The starting design was a nanobody (VHH) that sat against a bacterial RAMA domain-containing protein, making contact through CDR2, CDR3 and part of its framework. All structures described here, and all gains, losses and neutral effects, were computational estimates rather than measurements.

Target: MGYIEIADVTLQMIIDAGIILPGTSVYNSVDENIVGVLNEDGSITLDINGQLKNFPYPSGAARAIVNLSVNGWIFWKIKENNLFNTLKHYKDLYLKLNPLKNKI

Starting binder: DVQLVESGGGLVQPGGSLRLSCAASGFTVNDYTMSWFRQAPGKEREFIGAIRAGSDSTYYAVSEKGRFTISRDNSKNTLYLQMNSLRPEDTAVYYCAAFDFGNSNDVDDVKFYWGQGTLVTVSS

Structure prediction before any mutation:
Amino acid sequence: MGYIEIADVTLQMIIDAGIILPGTSVYNSVDENIVGVLNEDGSITLDINGQLKNFPYPSGAARAIVNLSVNGWIFWKIKENNLFNTLKHYKDLYLKLNPLKNKI
Amino acid sequence: DVQLVESGGGLVQPGGSLRLSCAASGFTVNDYTMSWFRQAPGKEREFIGAIRAGSDSTYYAVSEKGRFTISRDNSKNTLYLQMNSLRPEDTAVYYCAAFDFGNSNDVDDVKFYWGQGTLVTVSS
């Protein structure tokens, strides 16, 4: 038995583990009309005032929408099986399946 | 009852090709995102790639792009992994998987369906 300390789980790690596939839409928790696209490197692309902008981290993408410091792992959701789940849900699944950081 | 059964593994020379099959029963393969994983001796299980539910859209781990191809035959309820330009480091047990992410926000409700695996040995 071993517990590992995981401090820095990234979206790229979750994607590389096959838990989220890139190209999927990410939606705001409150207003599902606010939509981004998850990229292969874990970044999120948003359309802001007709211009596509790329954000390396989910919290940065969220800040661009609300202009406040917010938890991007809760702010963004993915739709699976007619149910919306936060990015935190997929991070938690990654940790369950990959008790060692960086691996499946 | 749900089963995934991999086949097509064996001994192959470096540079060779091999096609693995994953026959599914108890569910329709097109209804799920289907994935391939592998586990080399003494190493942790590694994600290879996936094909999305209801489409031909695929994603491959960066290390495997260009050599491996995932496809699905819905009439046979079977997932395939075509492997080309095989190298000794590709030696591993290969698994197919289906992840049912469920209808709730609880990660304990996610169901994982795994096959028993098929061994691929790349050796001269």

Numbering is sequential along each chain and follows no antibody scheme. On the CDR2 side, binder A50 and R52 lay against target L21, and binder Y59 covered target I15, P22 and E40. From the framework, F47 rested on target A17 and G18, and K65 formed a salt bridge with target E40. CDR3 gathered F101, V107, V110 and F112 around L93 on a target helix, while binder N105 hydrogen-bonded to target H89 and binder D108 paired with target K96. Every mutation was in the binder, and each mutant was built from and compared with the current lead, initially this design.

For R52K with V107A, the predicted change in binding was a large decrease. R52 had packed on target L21 and hydrogen-bonded to the backbone of target P22, while V107 had nestled against target H89, D92 and L93. Lysine keeps the charge without arginine's flat guanidinium group, and alanine offers less packing surface than valine. The mutant could not be placed reliably, and the two effects could not be separated.

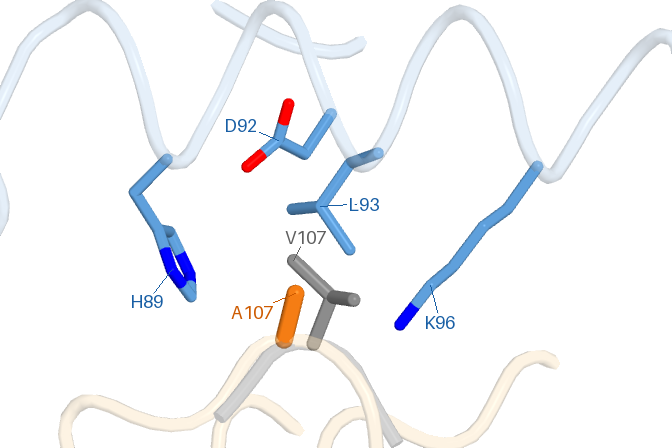
V107A beside target H89, D92, L93 and K96, with the old side chain gray, the new one orange and target residues blue. Here and below, any dashes link polar atoms that lie close in one sampled model; only those that persist from model to model count as bonds in the text.

R52W and D108Q were made together, and the predicted outcome for binding was a steep decline. A bulky indole replaced the arginine at target L21 and P22, and a neutral amide replaced the carboxylate that had paired with target K96. Either could have been costly, but there was no dependable pose to inspect.

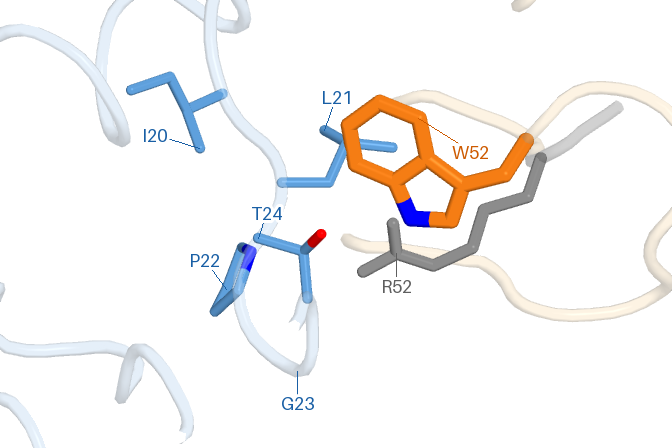
R52W, laid onto the earlier design's pose, near target L21, P22 and T24.

With Y59I and G102H present, the binder's hold was predicted to loosen greatly. The Y59 ring had spanned target I15, P22 and E40, whereas G102 had only grazed target N81 and L83. Losing the broad ring or crowding the CDR3 loop may have been responsible, though the new contacts remained uncertain.

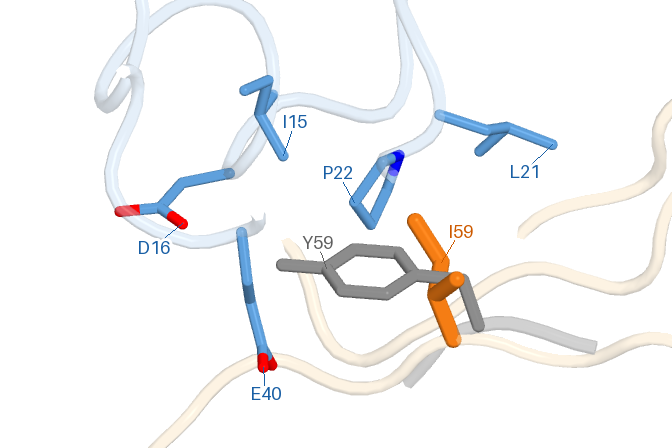
Y59I near target I15, P22 and E40.

Y59F with F101N was a probable wash for predicted binding. F59 kept the tyrosine's contacts, suggesting that the hydroxyl contributed little. Position 101 exchanged packing on target E80, Y90 and L93 for hydrogen bonds to target E80 and H89, and binder N105 gained hydrogen bonds to target N85 and the backbone of target F84. Polar contacts may have offset the lost packing. Neither mutation was kept.

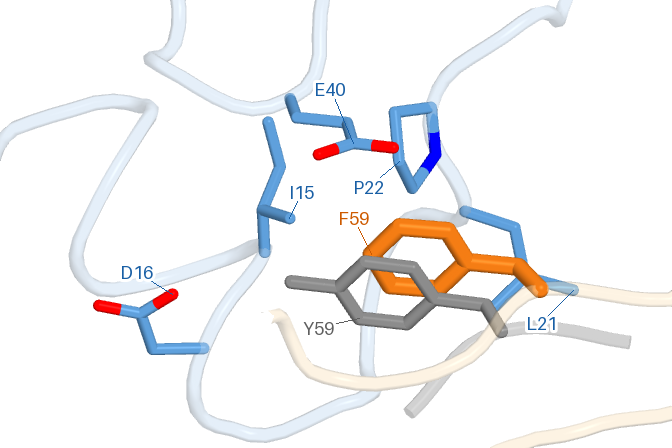
Y59F near target I15, P22 and E40.

For T33D, the computed change in binding was a decrease. T33, in CDR1, had only brushed target L21, and the mutant had no trustworthy placement. With so little contact to lose, the cost probably came from the aspartate itself, a short, negatively charged side chain beside a hydrophobic leucine.

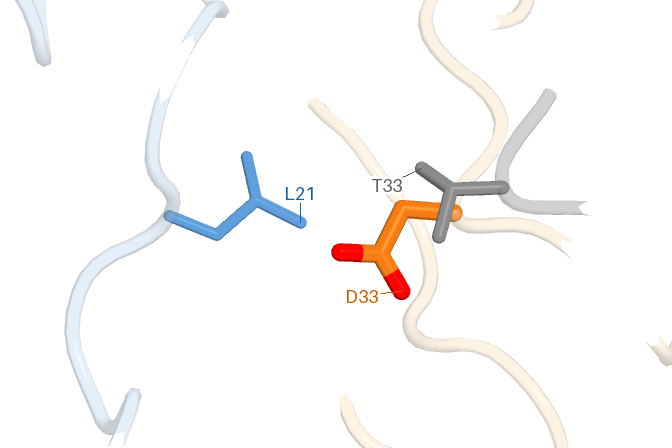
T33D beside target L21.

D106P was introduced into CDR3, and the predicted outcome for binding was essentially no change. The aspartate had skimmed target H89, and the proline made no lasting contact. The salt bridges to target E40 and K96 disappeared, as did the hydrogen bond to target H89. New packing, by binder F101 on target I19 and by binder V107 and F112 on target K96, may have compensated. The starting design remained the current lead.

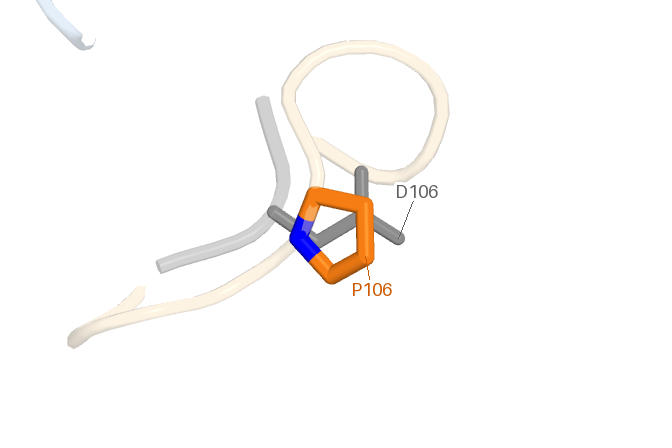
D106P, with no target residue close enough to be drawn.

With T33R and D108E present, the binder's hold was predicted to tighten. Where threonine had hardly reached the target, R33 packed on target L21, hydrogen-bonded to the backbone of target I19 and formed a salt bridge with target E80. Arginine suits such a mixed site, since its aliphatic stem can lie along a leucine while its charged tip reaches oxygen atoms. E108 preserved the salt bridge to target K96, and binder N105 gained hydrogen bonds to target F84 and N85. The contacts pointed toward R33, although this mutant did not isolate it. Both mutations were carried forward in the current lead.

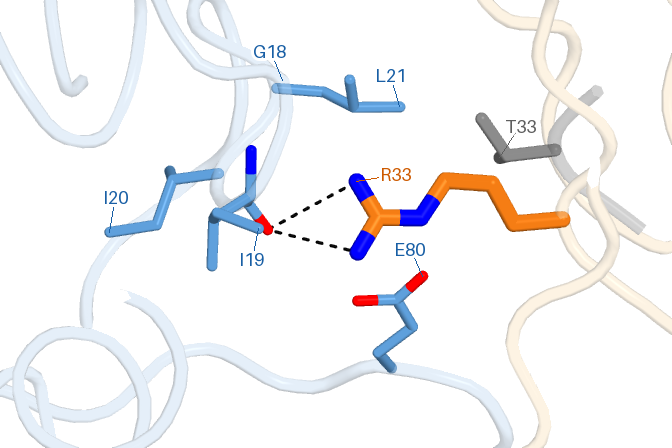
T33R among target I19, L21 and E80.

R33A with V110T was a probable impairment of predicted binding, and a large one. A33 made no stable contact, giving up the arginine's interactions with target I19, L21 and E80. T110 still packed on target L93. The visible loss was therefore at position 33, although a hydroxyl placed against leucine may also have carried a cost.

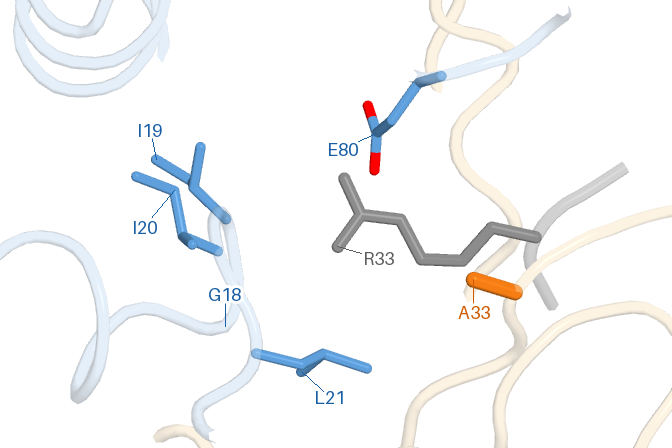
R33A near target I19, L21 and E80.

For R33A with F101L, the modelled change in binding was a large decrease. Alanine again removed the arginine's reach and charge, while leucine replaced a ring that had rested on target E80 and Y90. No reliable complex emerged, so the part played by F101L stayed unknown.

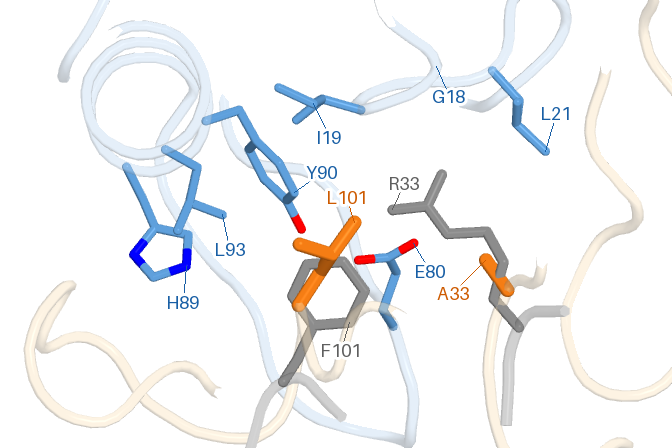
F101L and R33A near target L21, E80, Y90 and L93.

R33H was made alone, and the expected outcome for binding was a sharp decline. This isolated the value of the arginine in the current lead. The pose was uncertain, but histidine is shorter and mostly neutral, so it probably could not link the backbone of target I19 to the carboxylate of target E80.

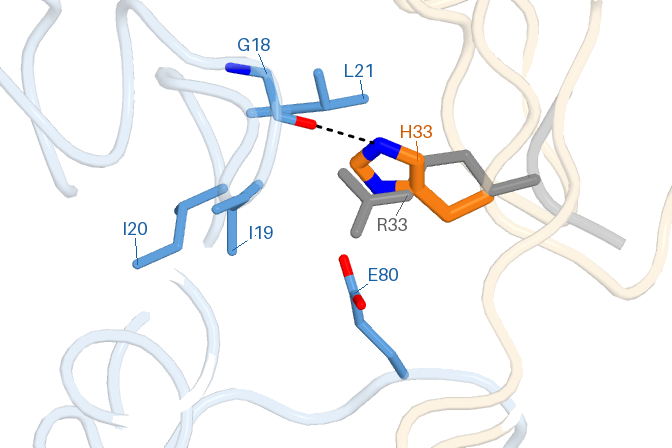
R33H near target I19, L21 and E80.

With R33T and N105P present, the binder's hold was expected to loosen. The restored threonine made only glancing contact with target L21. Proline, which lacks both a backbone NH and a polar side chain, lost the hydrogen bonds of N105 to target F84, N85 and H89. Binder Y59 picked up packing on target L21, apparently too little to cover the combined losses.

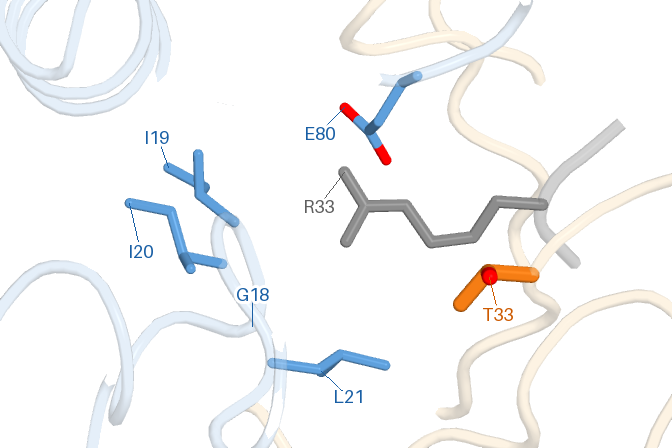
R33T near target I19, L21 and E80.

R33S with F112R was modelled as a probable severe impairment of binding. Serine scarcely reached target L21 and lost the arginine's polar contacts. R112 kept the packing on target L97 and added a hydrogen bond to the backbone of target A17. Binder F99, G102 and V110 also gained contacts, with target L97, N81 and K96 respectively. These scattered additions seemed no substitute for R33, though F112R may have had its own cost.

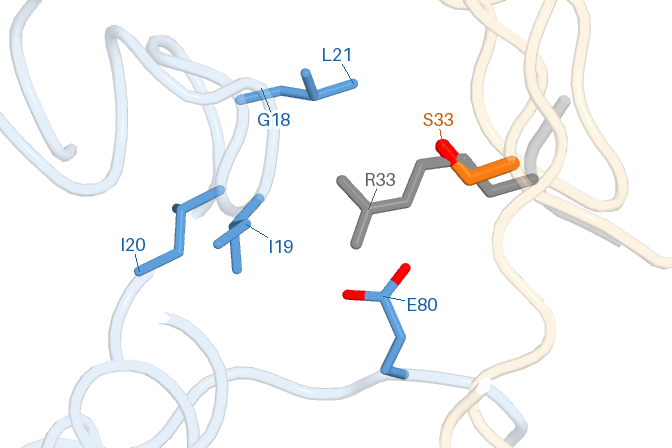
R33S near target I19, L21 and E80.

For N103P, the predicted change in binding was negligible. Asparagine and proline alike only grazed target L83. The loop seemed to tolerate a more rigid backbone at this peripheral position without benefiting from it, and the mutation was not kept.

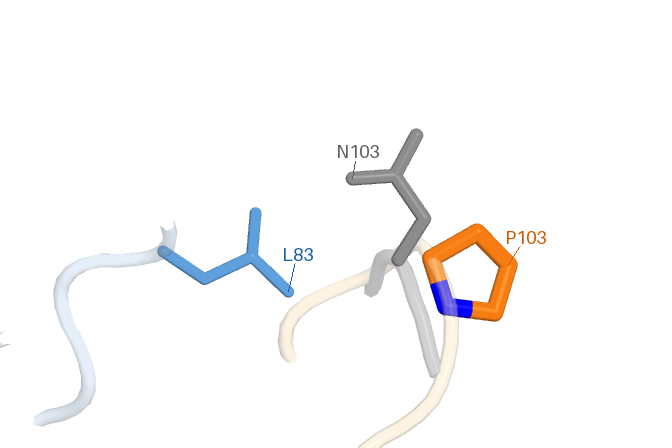
N103P beside target L83.

R52Y was introduced into CDR2, and the computed outcome for binding was a decline. In the current lead, R52 packed on target L21 and hydrogen-bonded to the backbone of target L21 and P22. Tyrosine retained all but the bond to target L21. That loss, or the awkward fit of a rigid ring, could have accounted for the result.

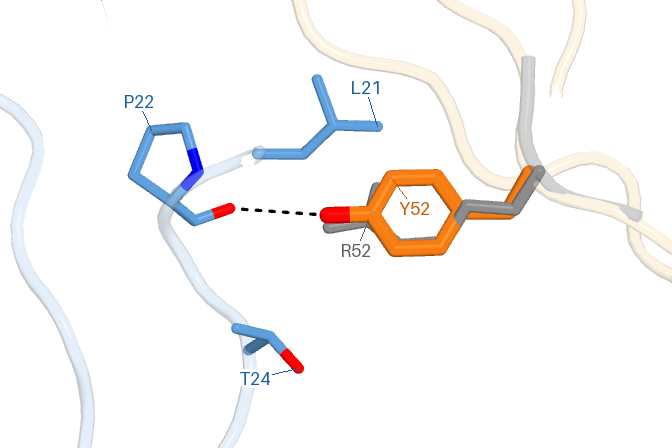
R52Y near target L21, P22 and T24.

With R52F present, the binder's hold was predicted to loosen greatly. Phenylalanine still lay on target L21 but made no hydrogen bonds. Binder F47 and Y59 also came to pack on that leucine, and Y59 left target E40. The comparison with tyrosine suggested that a ring fitted poorly here and that a hydroxyl bonded to target P22 partly made up for it.

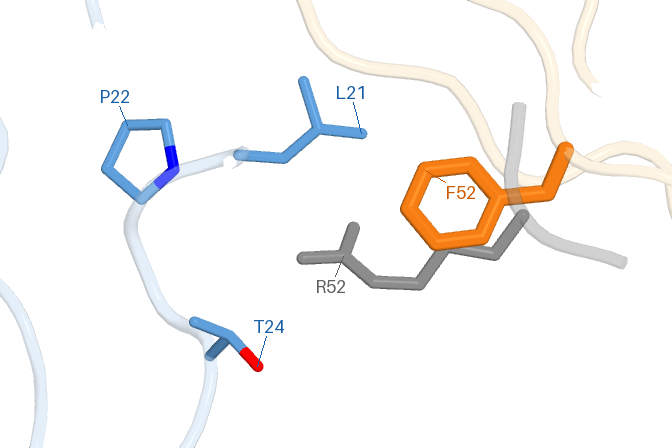
R52F near target L21, P22 and T24.

R33G was a probable major impairment of predicted binding. Glycine left no side chain to reach target I19, L21 or E80, and may also have made CDR1 more flexible. The mutant could not be positioned with confidence, but its outcome agreed with every other replacement of R33.

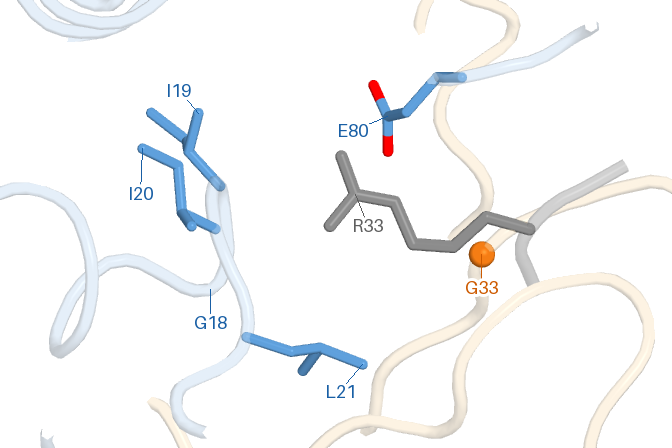
R33G near target I19, L21 and E80.

For R52L, the predicted change in binding was an increase. Leucine gave up the arginine's hydrogen bonds and only lightly touched target L21 and E80. Around it, binder F47 gained packing on target L21, binder Y59 moved from target P22 and E40 to target L21 and T24, and binder K65 lost its salt bridge. These contacts did not fully explain the gain, since R52F had caused some of the same shifts. Perhaps a smaller aliphatic side chain let its neighbours settle around target L21 without the crowding of a ring. This mutant became the current lead.

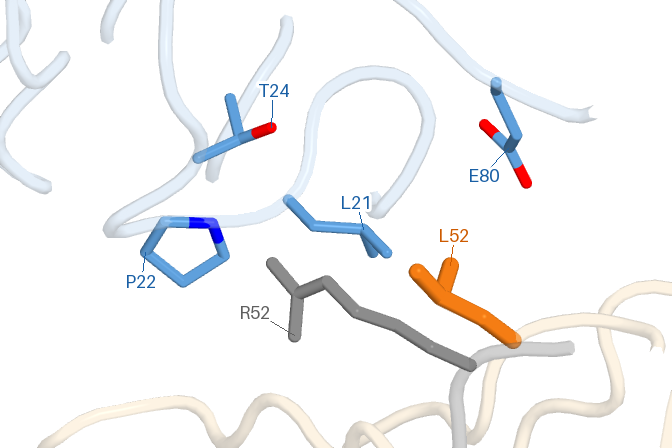
R52L near target L21, P22, T24 and E80.

N103R was made in CDR3, and the modelled outcome for binding was no appreciable change. Asparagine had skimmed target L83, and arginine merely brushed target N81 as well. Binder F101, S104 and N105 gained contacts with target I19, N85 and L83 respectively, while binder E108 lost its packing on target K96. Position 103 again appeared permissive, and the current lead stood.

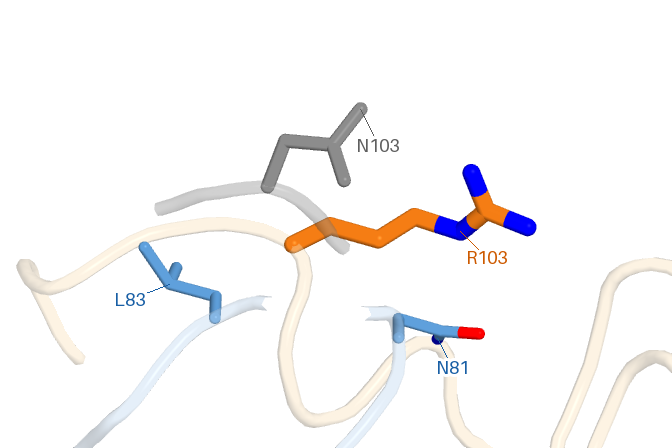
N103R beside target N81 and L83.

With G102L and F112W present, the binder's hold was predicted to stay about the same. L102 packed on target E80 and N81, where glycine had only grazed target L83. W112 kept the contacts with target L97 and P99, reached target I19 and hydrogen-bonded to the backbone of target L97. However, binder N105 lost its hydrogen bonds to target F84, N85 and H89, which may have cancelled the added packing. Neither mutation was kept.

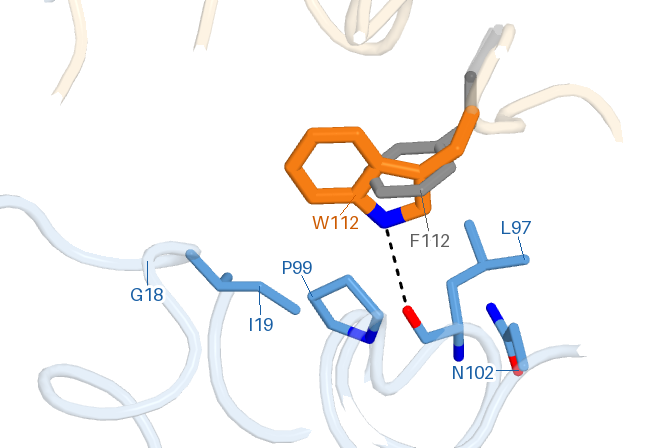
F112W near target I19, L97 and P99.

The best design overall carried T33R, R52L and D108E. It was predicted to bind far better than the starting design, with a confidently modelled interface.

Final binder: DVQLVESGGGLVQPGGSLRLSCAASGFTVNDYRMSWFRQAPGKEREFIGAILAGSDSTYYAVSEKGRFTISRDNSKNTLYLQMNSLRPEDTAVYYCAAFDFGNSNDVEDVKFYWGQGTLVTVSS

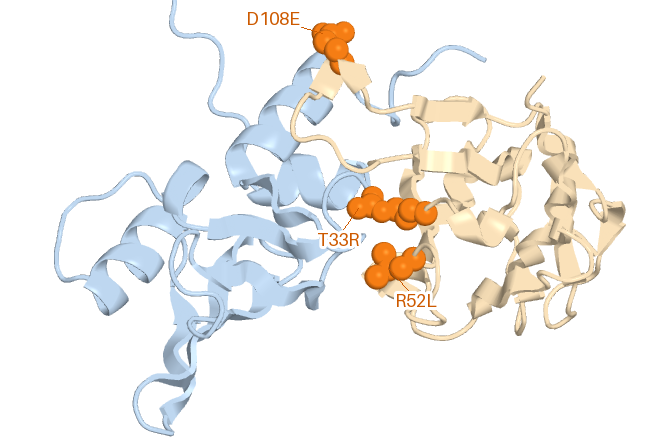
The whole final complex, with the target pale blue, the binder pale orange and the side chains from T33R, R52L and D108E as orange spheres.

The predictions most clearly favored arginine at binder position 33, where it packed on target L21, hydrogen-bonded to the backbone of target G18 and I19, and paired with target E80. Around target L21 they favored a largely hydrophobic surround of binder F47, A50 and Y59, with leucine at position 52.

Along the target helix, the favored CDR3 placed hydrophobic V107 and V110 on target L93, aromatic F112 on target L97 and P99, and an acidic residue at 108 opposite target K96. Binder N105 supplied hydrogen bonds to target F84, N85 and H89. In the final model, binder framework residues F37, R45, Y95 and W114 also covered the target's tail between P99 and I104, though no mutant tested them.

The predictions argued against short or acidic side chains or histidine at binder position 33, and against aromatic rings at 52. Removing the ring at 59, shrinking 107 and neutralizing 108 were suspect too, but were only tried alongside other mutations. Binder positions 103 and 106 accepted the replacements tried without benefit, and extra CDR3 contacts brought no predicted gain when existing ones were lost in exchange.